# Design review: a minibinder against a Bet v I/Major latex protein domain

An aspartate on a target helix marks one end of this site, where the starting binder meets it with both a lysine and an aromatic ring. The target is a Bet v I/Major latex protein domain-containing protein from fabids, and the binder has 90 residues.

Target sequence: MALAGKLEINFELKCSADKFFEILSCQAHQIPNASSGEIHAIEVHEGDWVATGSVKLWTYTIDGKPEVFKEKVEVDEVNKSVSLIAVGGHVLEQYKSYKITLKTVSMAEGGVVKILLDYEKLKPDDPPPNKYLDFVINVVKDIDEHLVKA

Starting binder: MSERFREILERYQRLADRLAAGGEADPGLPVAIVQLKDGESVVLEPEPDSADFTGEDLRQFIADLRSLVEFLLAKGLIDPDAEITLRRRR

In silico complex, binder last:
Amino acid sequence: MALAGKLEINFELKCSADKFFEILSCQAHQIPNASSGEIHAIEVHEGDWVATGSVKLWTYTIDGKPEVFKEKVEVDEVNKSVSLIAVGGHVLEQYKSYKITLKTVSMAEGGVVKILLDYEKLKPDDPPPNKYLDFVINVVKDIDEHLVKA
Amino acid sequence: MSERFREILERYQRLADRLAAGGEADPGLPVAIVQLKDGESVVLEPEPDSADFTGEDLRQFIADLRSLVEFLLAKGLIDPDAEITLRRRR
């Protein structure tokens, strides 16, 4: 039985796609300020804020409930993508594997971020990560708004 | 949930039931596209662990699509008459 799947959506950016990518790839320490209603803190547990393979712990609230997410980052400068690979946290209570990929595409006027969730369920009856997709969309929206104001 | 969407789900549920009962050849991997109020679309795709996509896999995908649509409705991101497309990945 197939337990793996993908959820994706494009989000139209008002800000510079290059500036958005910079936040995700090497300036993630700004995210708690940019998305303070959702993301409370990000802590580097291994590596640093820049290097591929670094491990960070995110603390956030989703549907009024505090959660943590521990991820290993992969940065692809050529394709302008950042992948957050789950290595711990609440999401792994529902999914055997979980990865967020954010790929920026520059356009003459702003850009697009492609939001992709790759997942493998623990049980067939578990839903796709619908609430996490909505959550990531809201964080992306907040970062976009933050960069437009700056 | 719109009557059009219920009819689409019922049609695909009947297909899944037939495939599960007969063990016939895979009809191709489905892709579901749900258009949001803001004009963007959420895309749901299965990633089967084998080359064959069975009727039981299709039943699971249909359940997942229903869960996604119900979630989007509850969040106010779509209306009951939202455009939903099911197609095969080529």

All structures and effects on binding are computed predictions rather than measurements.

The binder's second strand pairs with a target strand: V43, E45 and the loop residue E47 form backbone hydrogen bonds with target E8, K6 and A4. Its second helix sets L68 against target L7 and N130, and F71 and K75 against that aspartate, target D134. Each candidate is built from and compared with the parent, the best design so far.

## Candidate 1

The interface after L36K + L44A + L68F is predicted to be far less stable. Alanine gives up the packing of L44 on target L7 and P128, F68 trades target N130 for L133, and K36 loses a marginal contact with target I9. Disturbed packing around target L7 may be the cost.

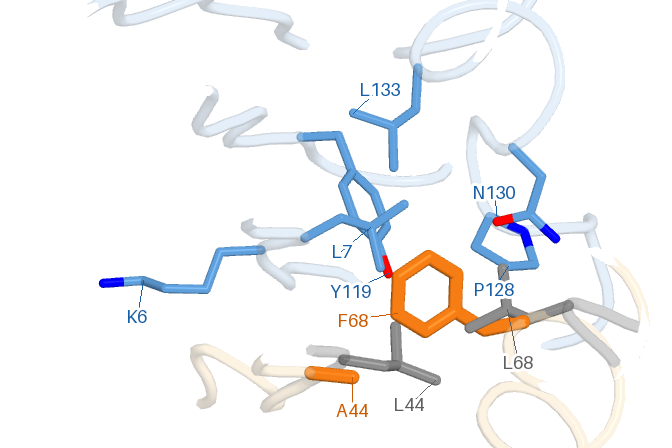
L68F and L44A near target L7, P128, N130 and L133, with old side chains gray, new ones orange and target residues blue. Each close-up shows one of several predicted models, with close polar atoms joined by dashes; only those that persist from model to model count as bonds in the text.

## Candidate 2

L44E + Q60N makes for a far worse predicted binder. In the parent, L44 rests on target L7 and P128, and Q60 hydrogen-bonds to the backbone of target P124. The candidate cannot be placed reliably, perhaps because a carboxylate suits that nonpolar patch poorly.

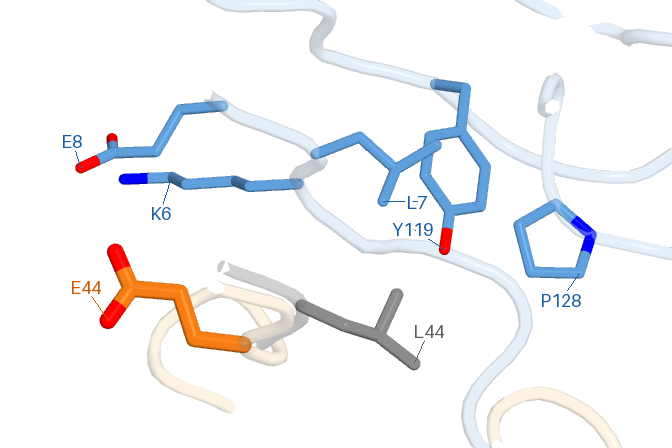
L44E laid onto the parent's pose, near target L7 and P128.

## Candidate 3

L68P + K75F is expected to reduce affinity sharply. No dependable pose emerges. Proline probably distorts the helix that meets target L7 and N130, and phenylalanine cannot keep the salt bridge to target D134.

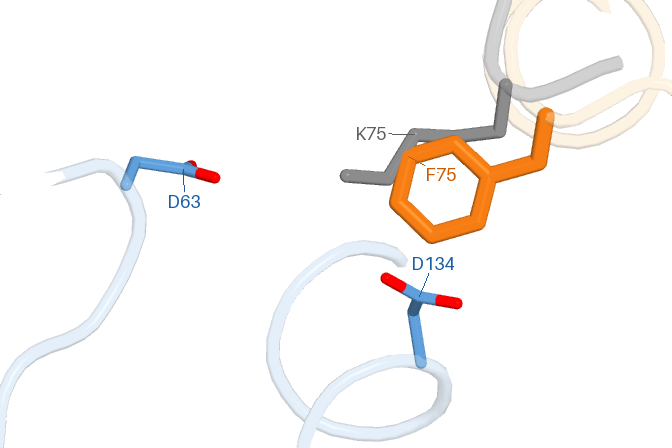
K75F laid onto the parent's pose, near target D63 and D134.

## Candidate 4

After E45Y + S67D + L68Y, the modelled interface is much less stable. The parent's S67 and L68 both meet target N130, so added charge and bulk may fit badly there, but the pose is too uncertain to show new contacts.

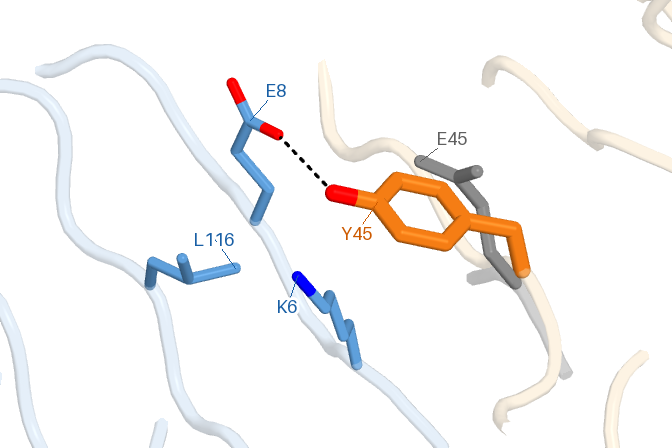
E45Y with target K6, E8 and L116.

## Candidate 5

E40Q + L44I makes for an essentially unchanged binder in the prediction. Isoleucine preserves the packing on target L7 and P128. Q40 removes a negative charge near target E12 but loses contact with target N10. The parent stays.

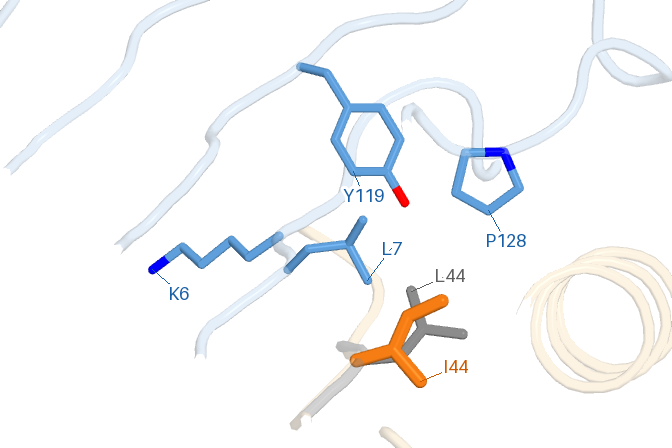
L44I beside target L7 and P128.

## Candidate 6

P48F + F61A + F71A greatly reduces predicted affinity. The F71 ring spans target N130, K131 and D134, whereas alanine reaches only N130. F48 merely grazes the target's N-terminus. F61 has no lasting target contact, though removing it could weaken the binder's fold.

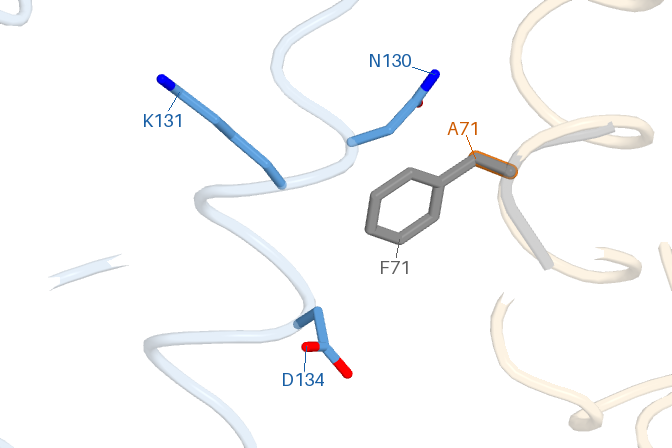
F71A with target N130, K131 and D134.

## Candidate 7

With E45Y + S67A + L68F, the interface is computed to be far less stable. Y45 adds a hydrogen bond to target E8 and F68 reaches target L133, while A67 loses the hydrogen bond to target N130. That loss, or strain from the larger rings, may outweigh the added contacts.

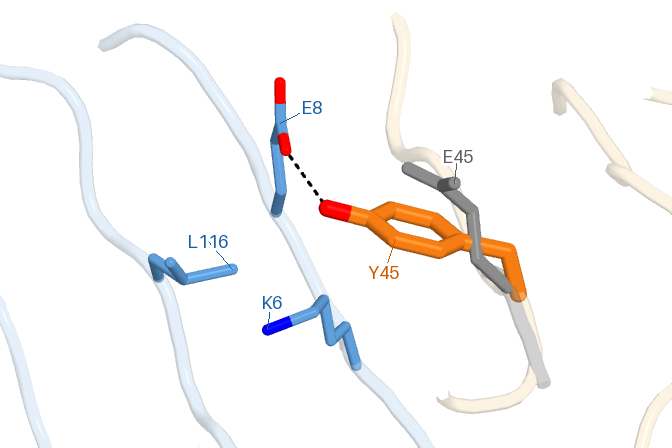
E45Y beside target K6 and E8.

## Candidate 8

F71K + L73M makes for a much poorer binder in the model. No trustworthy pose results. Lysine replaces a ring that lies against target K131, so lost packing and charge repulsion are both plausible. The parent's L73 has no stable target contact.

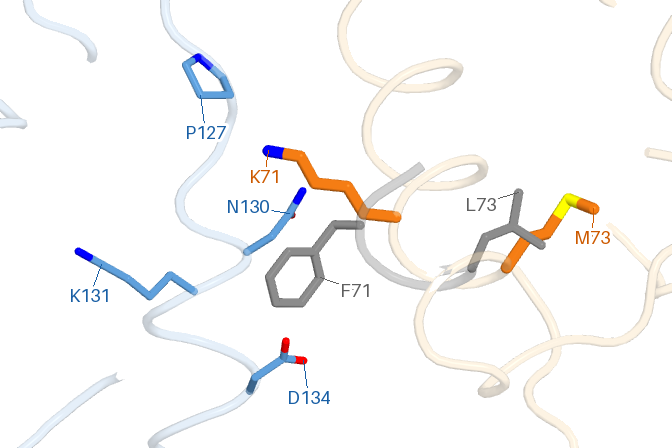
F71K and L73M with target P127, N130, K131 and D134.

## Candidate 9

L68V + F71Y reduces expected affinity. Y71 keeps the ring's contacts and adds a hydrogen bond to target D134, but V68 leaves target L7 and N130 for P128. Valine, shorter and less suited to helices, is the likelier cause.

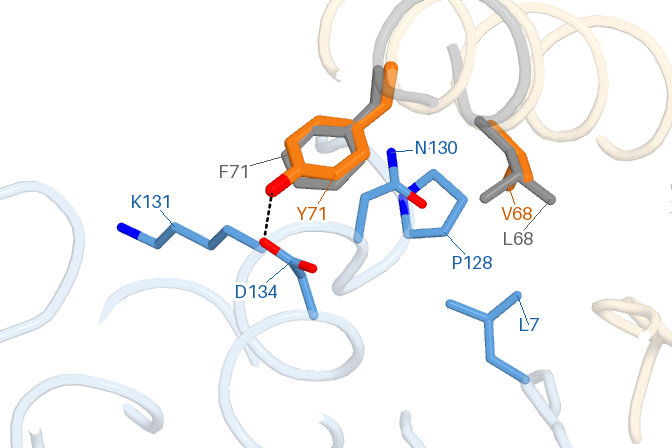
F71Y and L68V with target L7, P128, N130 and D134.

## Candidate 10

The interface after E45Y + L68Q is predicted to be much less stable. Y45 again hydrogen-bonds to target E8. Q68 leaves target L7 and bonds to target N130, which loses its bond to binder S67. A polar contact may be a poor exchange for leucine's packing.

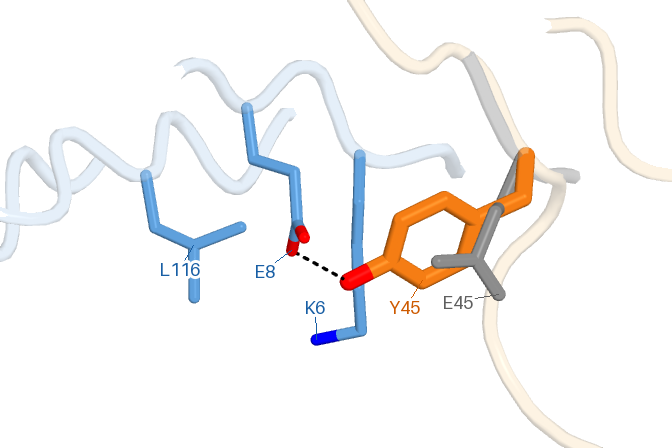
E45Y near target K6, E8 and L116.

## Candidate 11

E45V + F71A makes for a worse predicted binder. V45 retains the backbone bond to target K6, while A71 loses target K131 and D134. With the strand pairing intact, suspicion falls on the missing ring.

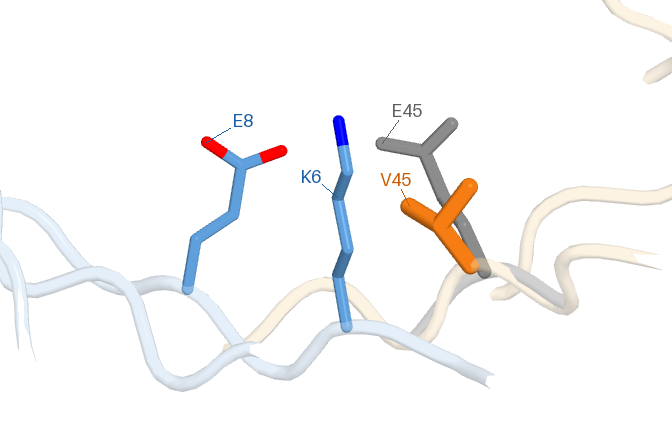
E45V with target K6 and E8.

## Candidate 12

L77R + L86V enhances predicted affinity. In the loop after the second helix, L77 only brushes target D134. Arginine forms a salt bridge with it, lies against target I137 and hydrogen-bonds to target N138. Binder K75 also gains a salt bridge to target D63. Position 86 makes no steady target contact, so arginine is the probable contributor, though it is not tested alone. This candidate becomes the parent.

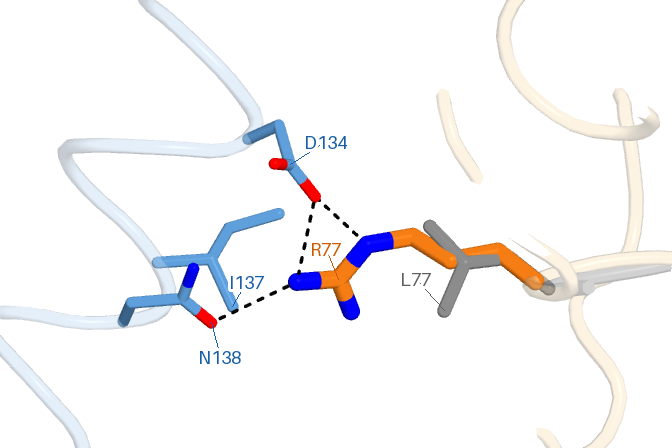
L77R with target D134, I137 and N138.

## Candidate 13

After S41E + P48A + E56D, the modelled interface is about as stable as before. Position 41 still only skims the target strand, while A48 and D56 lose touch with target A2 and M1, respectively. These contacts appear dispensable, and the parent stays.

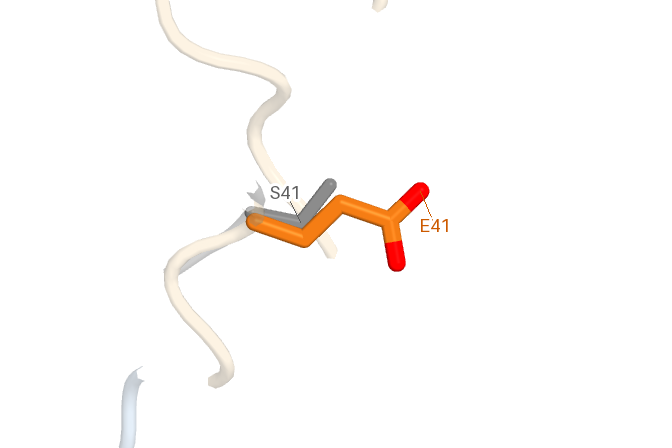
S41E, with no target residue close enough to draw.

## Candidate 14

L44V + D57L + R77E makes for a far worse computed binder. E77 puts a like charge beside target D134 where there was a salt bridge, L57 loses the hydrogen bond to the backbone of target A2, and V44 no longer reaches target P128. All three may contribute.

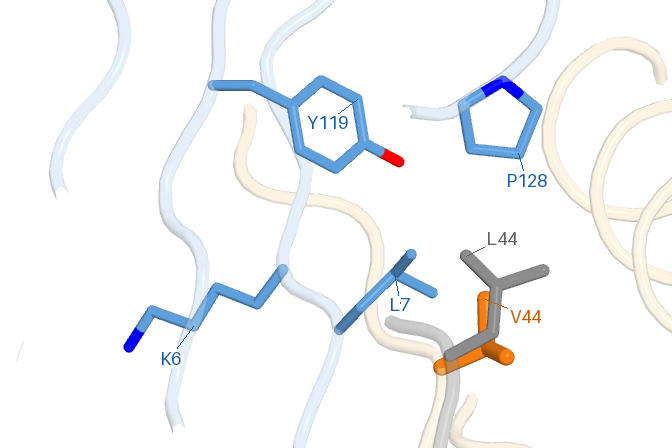
L44V near target L7 and P128.

## Candidate 15

E40Q + P46R is predicted to reduce affinity. Q40 again loses target N10. Where proline makes only slight contact, R46 bonds to the backbone of target A2 but brings positive charge near target K121, and binder Q60 loses its bond to target P124. Since E40Q is tolerated in candidate 5, P46R is the likelier cause.

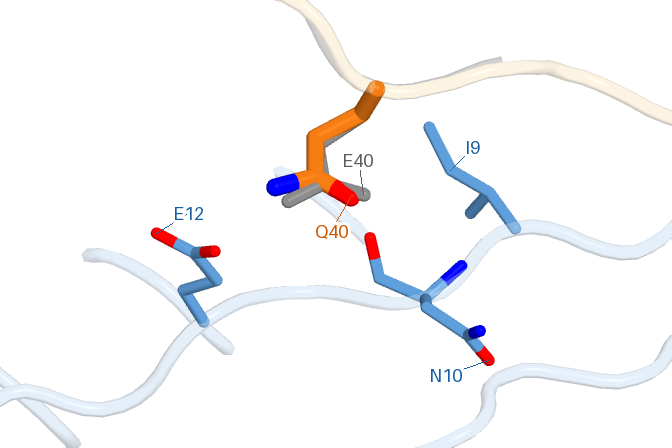
E40Q with target I9, N10 and E12.

## Candidate 16

With E45D + Q60A + R77D, the interface is expected to be less stable. D45 keeps the strand pairing, but A60 cannot hydrogen-bond to target P124. D77 forfeits arginine's contacts and probably repels target D134.

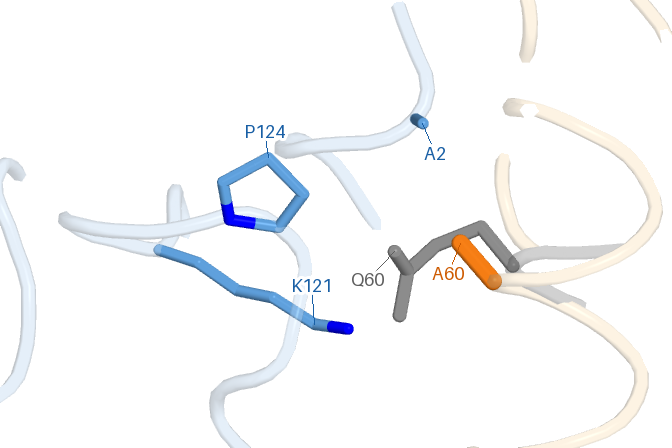
Q60A with target A2, K121 and P124.

## Candidate 17

V42K + E56D + R77Q makes for a binder predicted to be roughly unchanged. Q77 holds only a hydrogen bond to target D134, and D56 loses target M1. K42 keeps valine's packing on target I9 and L133 and forms its own salt bridge to target D134, which may compensate for the missing arginine. The parent stays.

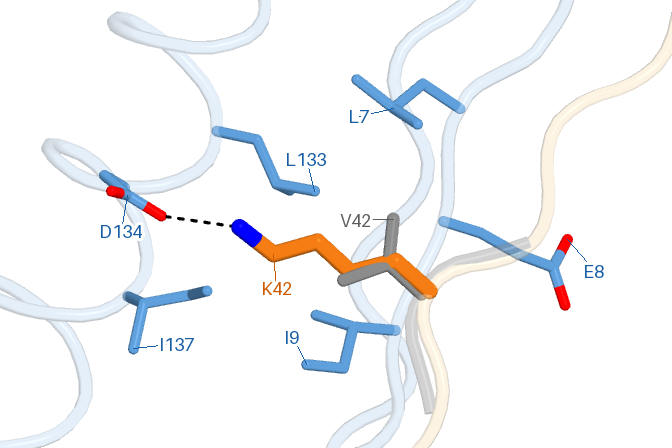
V42K with target I9, L133 and D134.

## Candidate 18

Y12E + E40R + L44Q enhances computed affinity. R40 removes the like charge near target E12 and lies against target I9 and F11 instead of I9 and N10. Q44 keeps target L7 but loses P128. Binder position 12, in the first helix, has no steady target contact before or after. All three changes pass into the new parent.

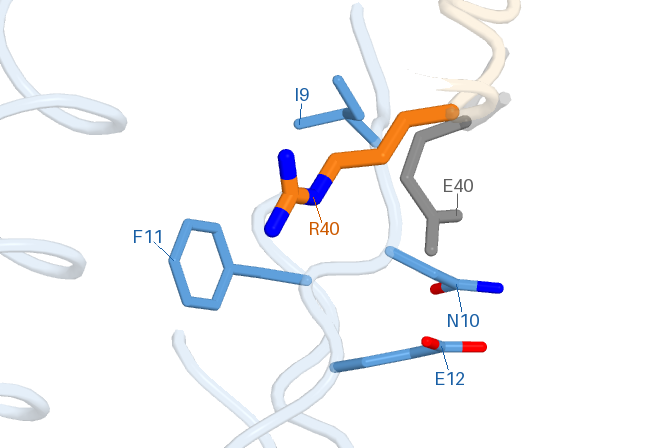
E40R with target I9, N10, F11 and E12.

## Candidate 19

After R40E + Q44L, the predicted interface is about as stable as before. E40 returns to target N10 and the nearby charge of target E12, and L44 regains target P128. This candidate differs from candidate 12 only by Y12E, which points to that change as the source of the gain in candidate 18. The contacts do not explain why. The parent stays.

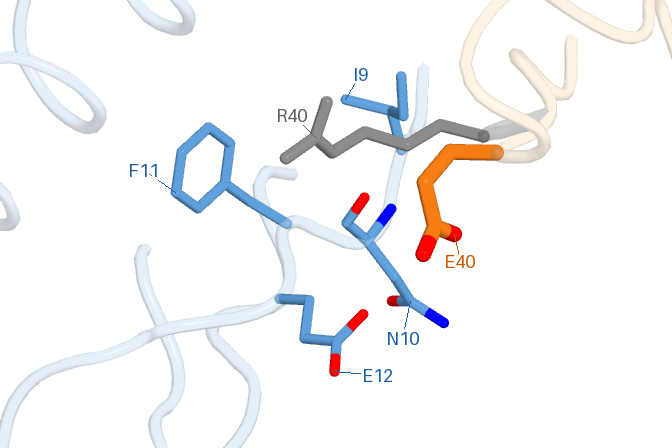
R40E with target I9, N10, F11 and E12.

## The best design

Candidate 18 is the best predicted design, carrying Y12E + E40R + L44Q + L77R + L86V relative to the start, and its interface is modelled with confidence.

Final binder: MSERFREILEREQRLADRLAAGGEADPGLPVAIVQLKDGRSVVQEPEPDSADFTGEDLRQFIADLRSLVEFLLAKGRIDPDAEITVRRRR

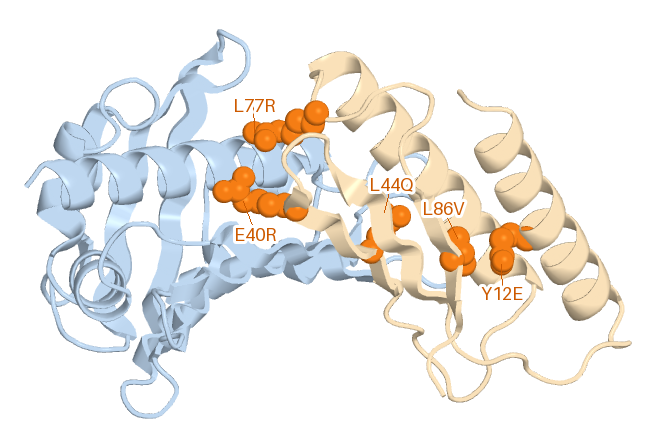
The final complex, with the target pale blue, the binder pale orange and side chains that differ from the start as orange spheres.

## What this target wants

The predictions favor a binder that pairs its backbone at 43, 45 and 47 with the target strand and lays a helix alongside. On that helix they favor leucine at 68, against target L7 and N130, and an aromatic ring at 71. Every candidate altering either fares worse, although each carries other changes too. The best design also keeps polar links from D57, Q60, D64 and S67 to target A2, P124, K121 and N130.

Around target D134 the predictions favor positive charge, from K75 together with R77 or possibly K42. They also appear to favor glutamate at binder position 12, outside the interface. Position 40 accepts glutamate, glutamine or arginine, and 44 accepts leucine, isoleucine or glutamine.

Judging from combined changes, the predictions argue against acidic residues at 77, small or acidic ones at 44, arginine at 46 near target K121, and proline within the contact helix.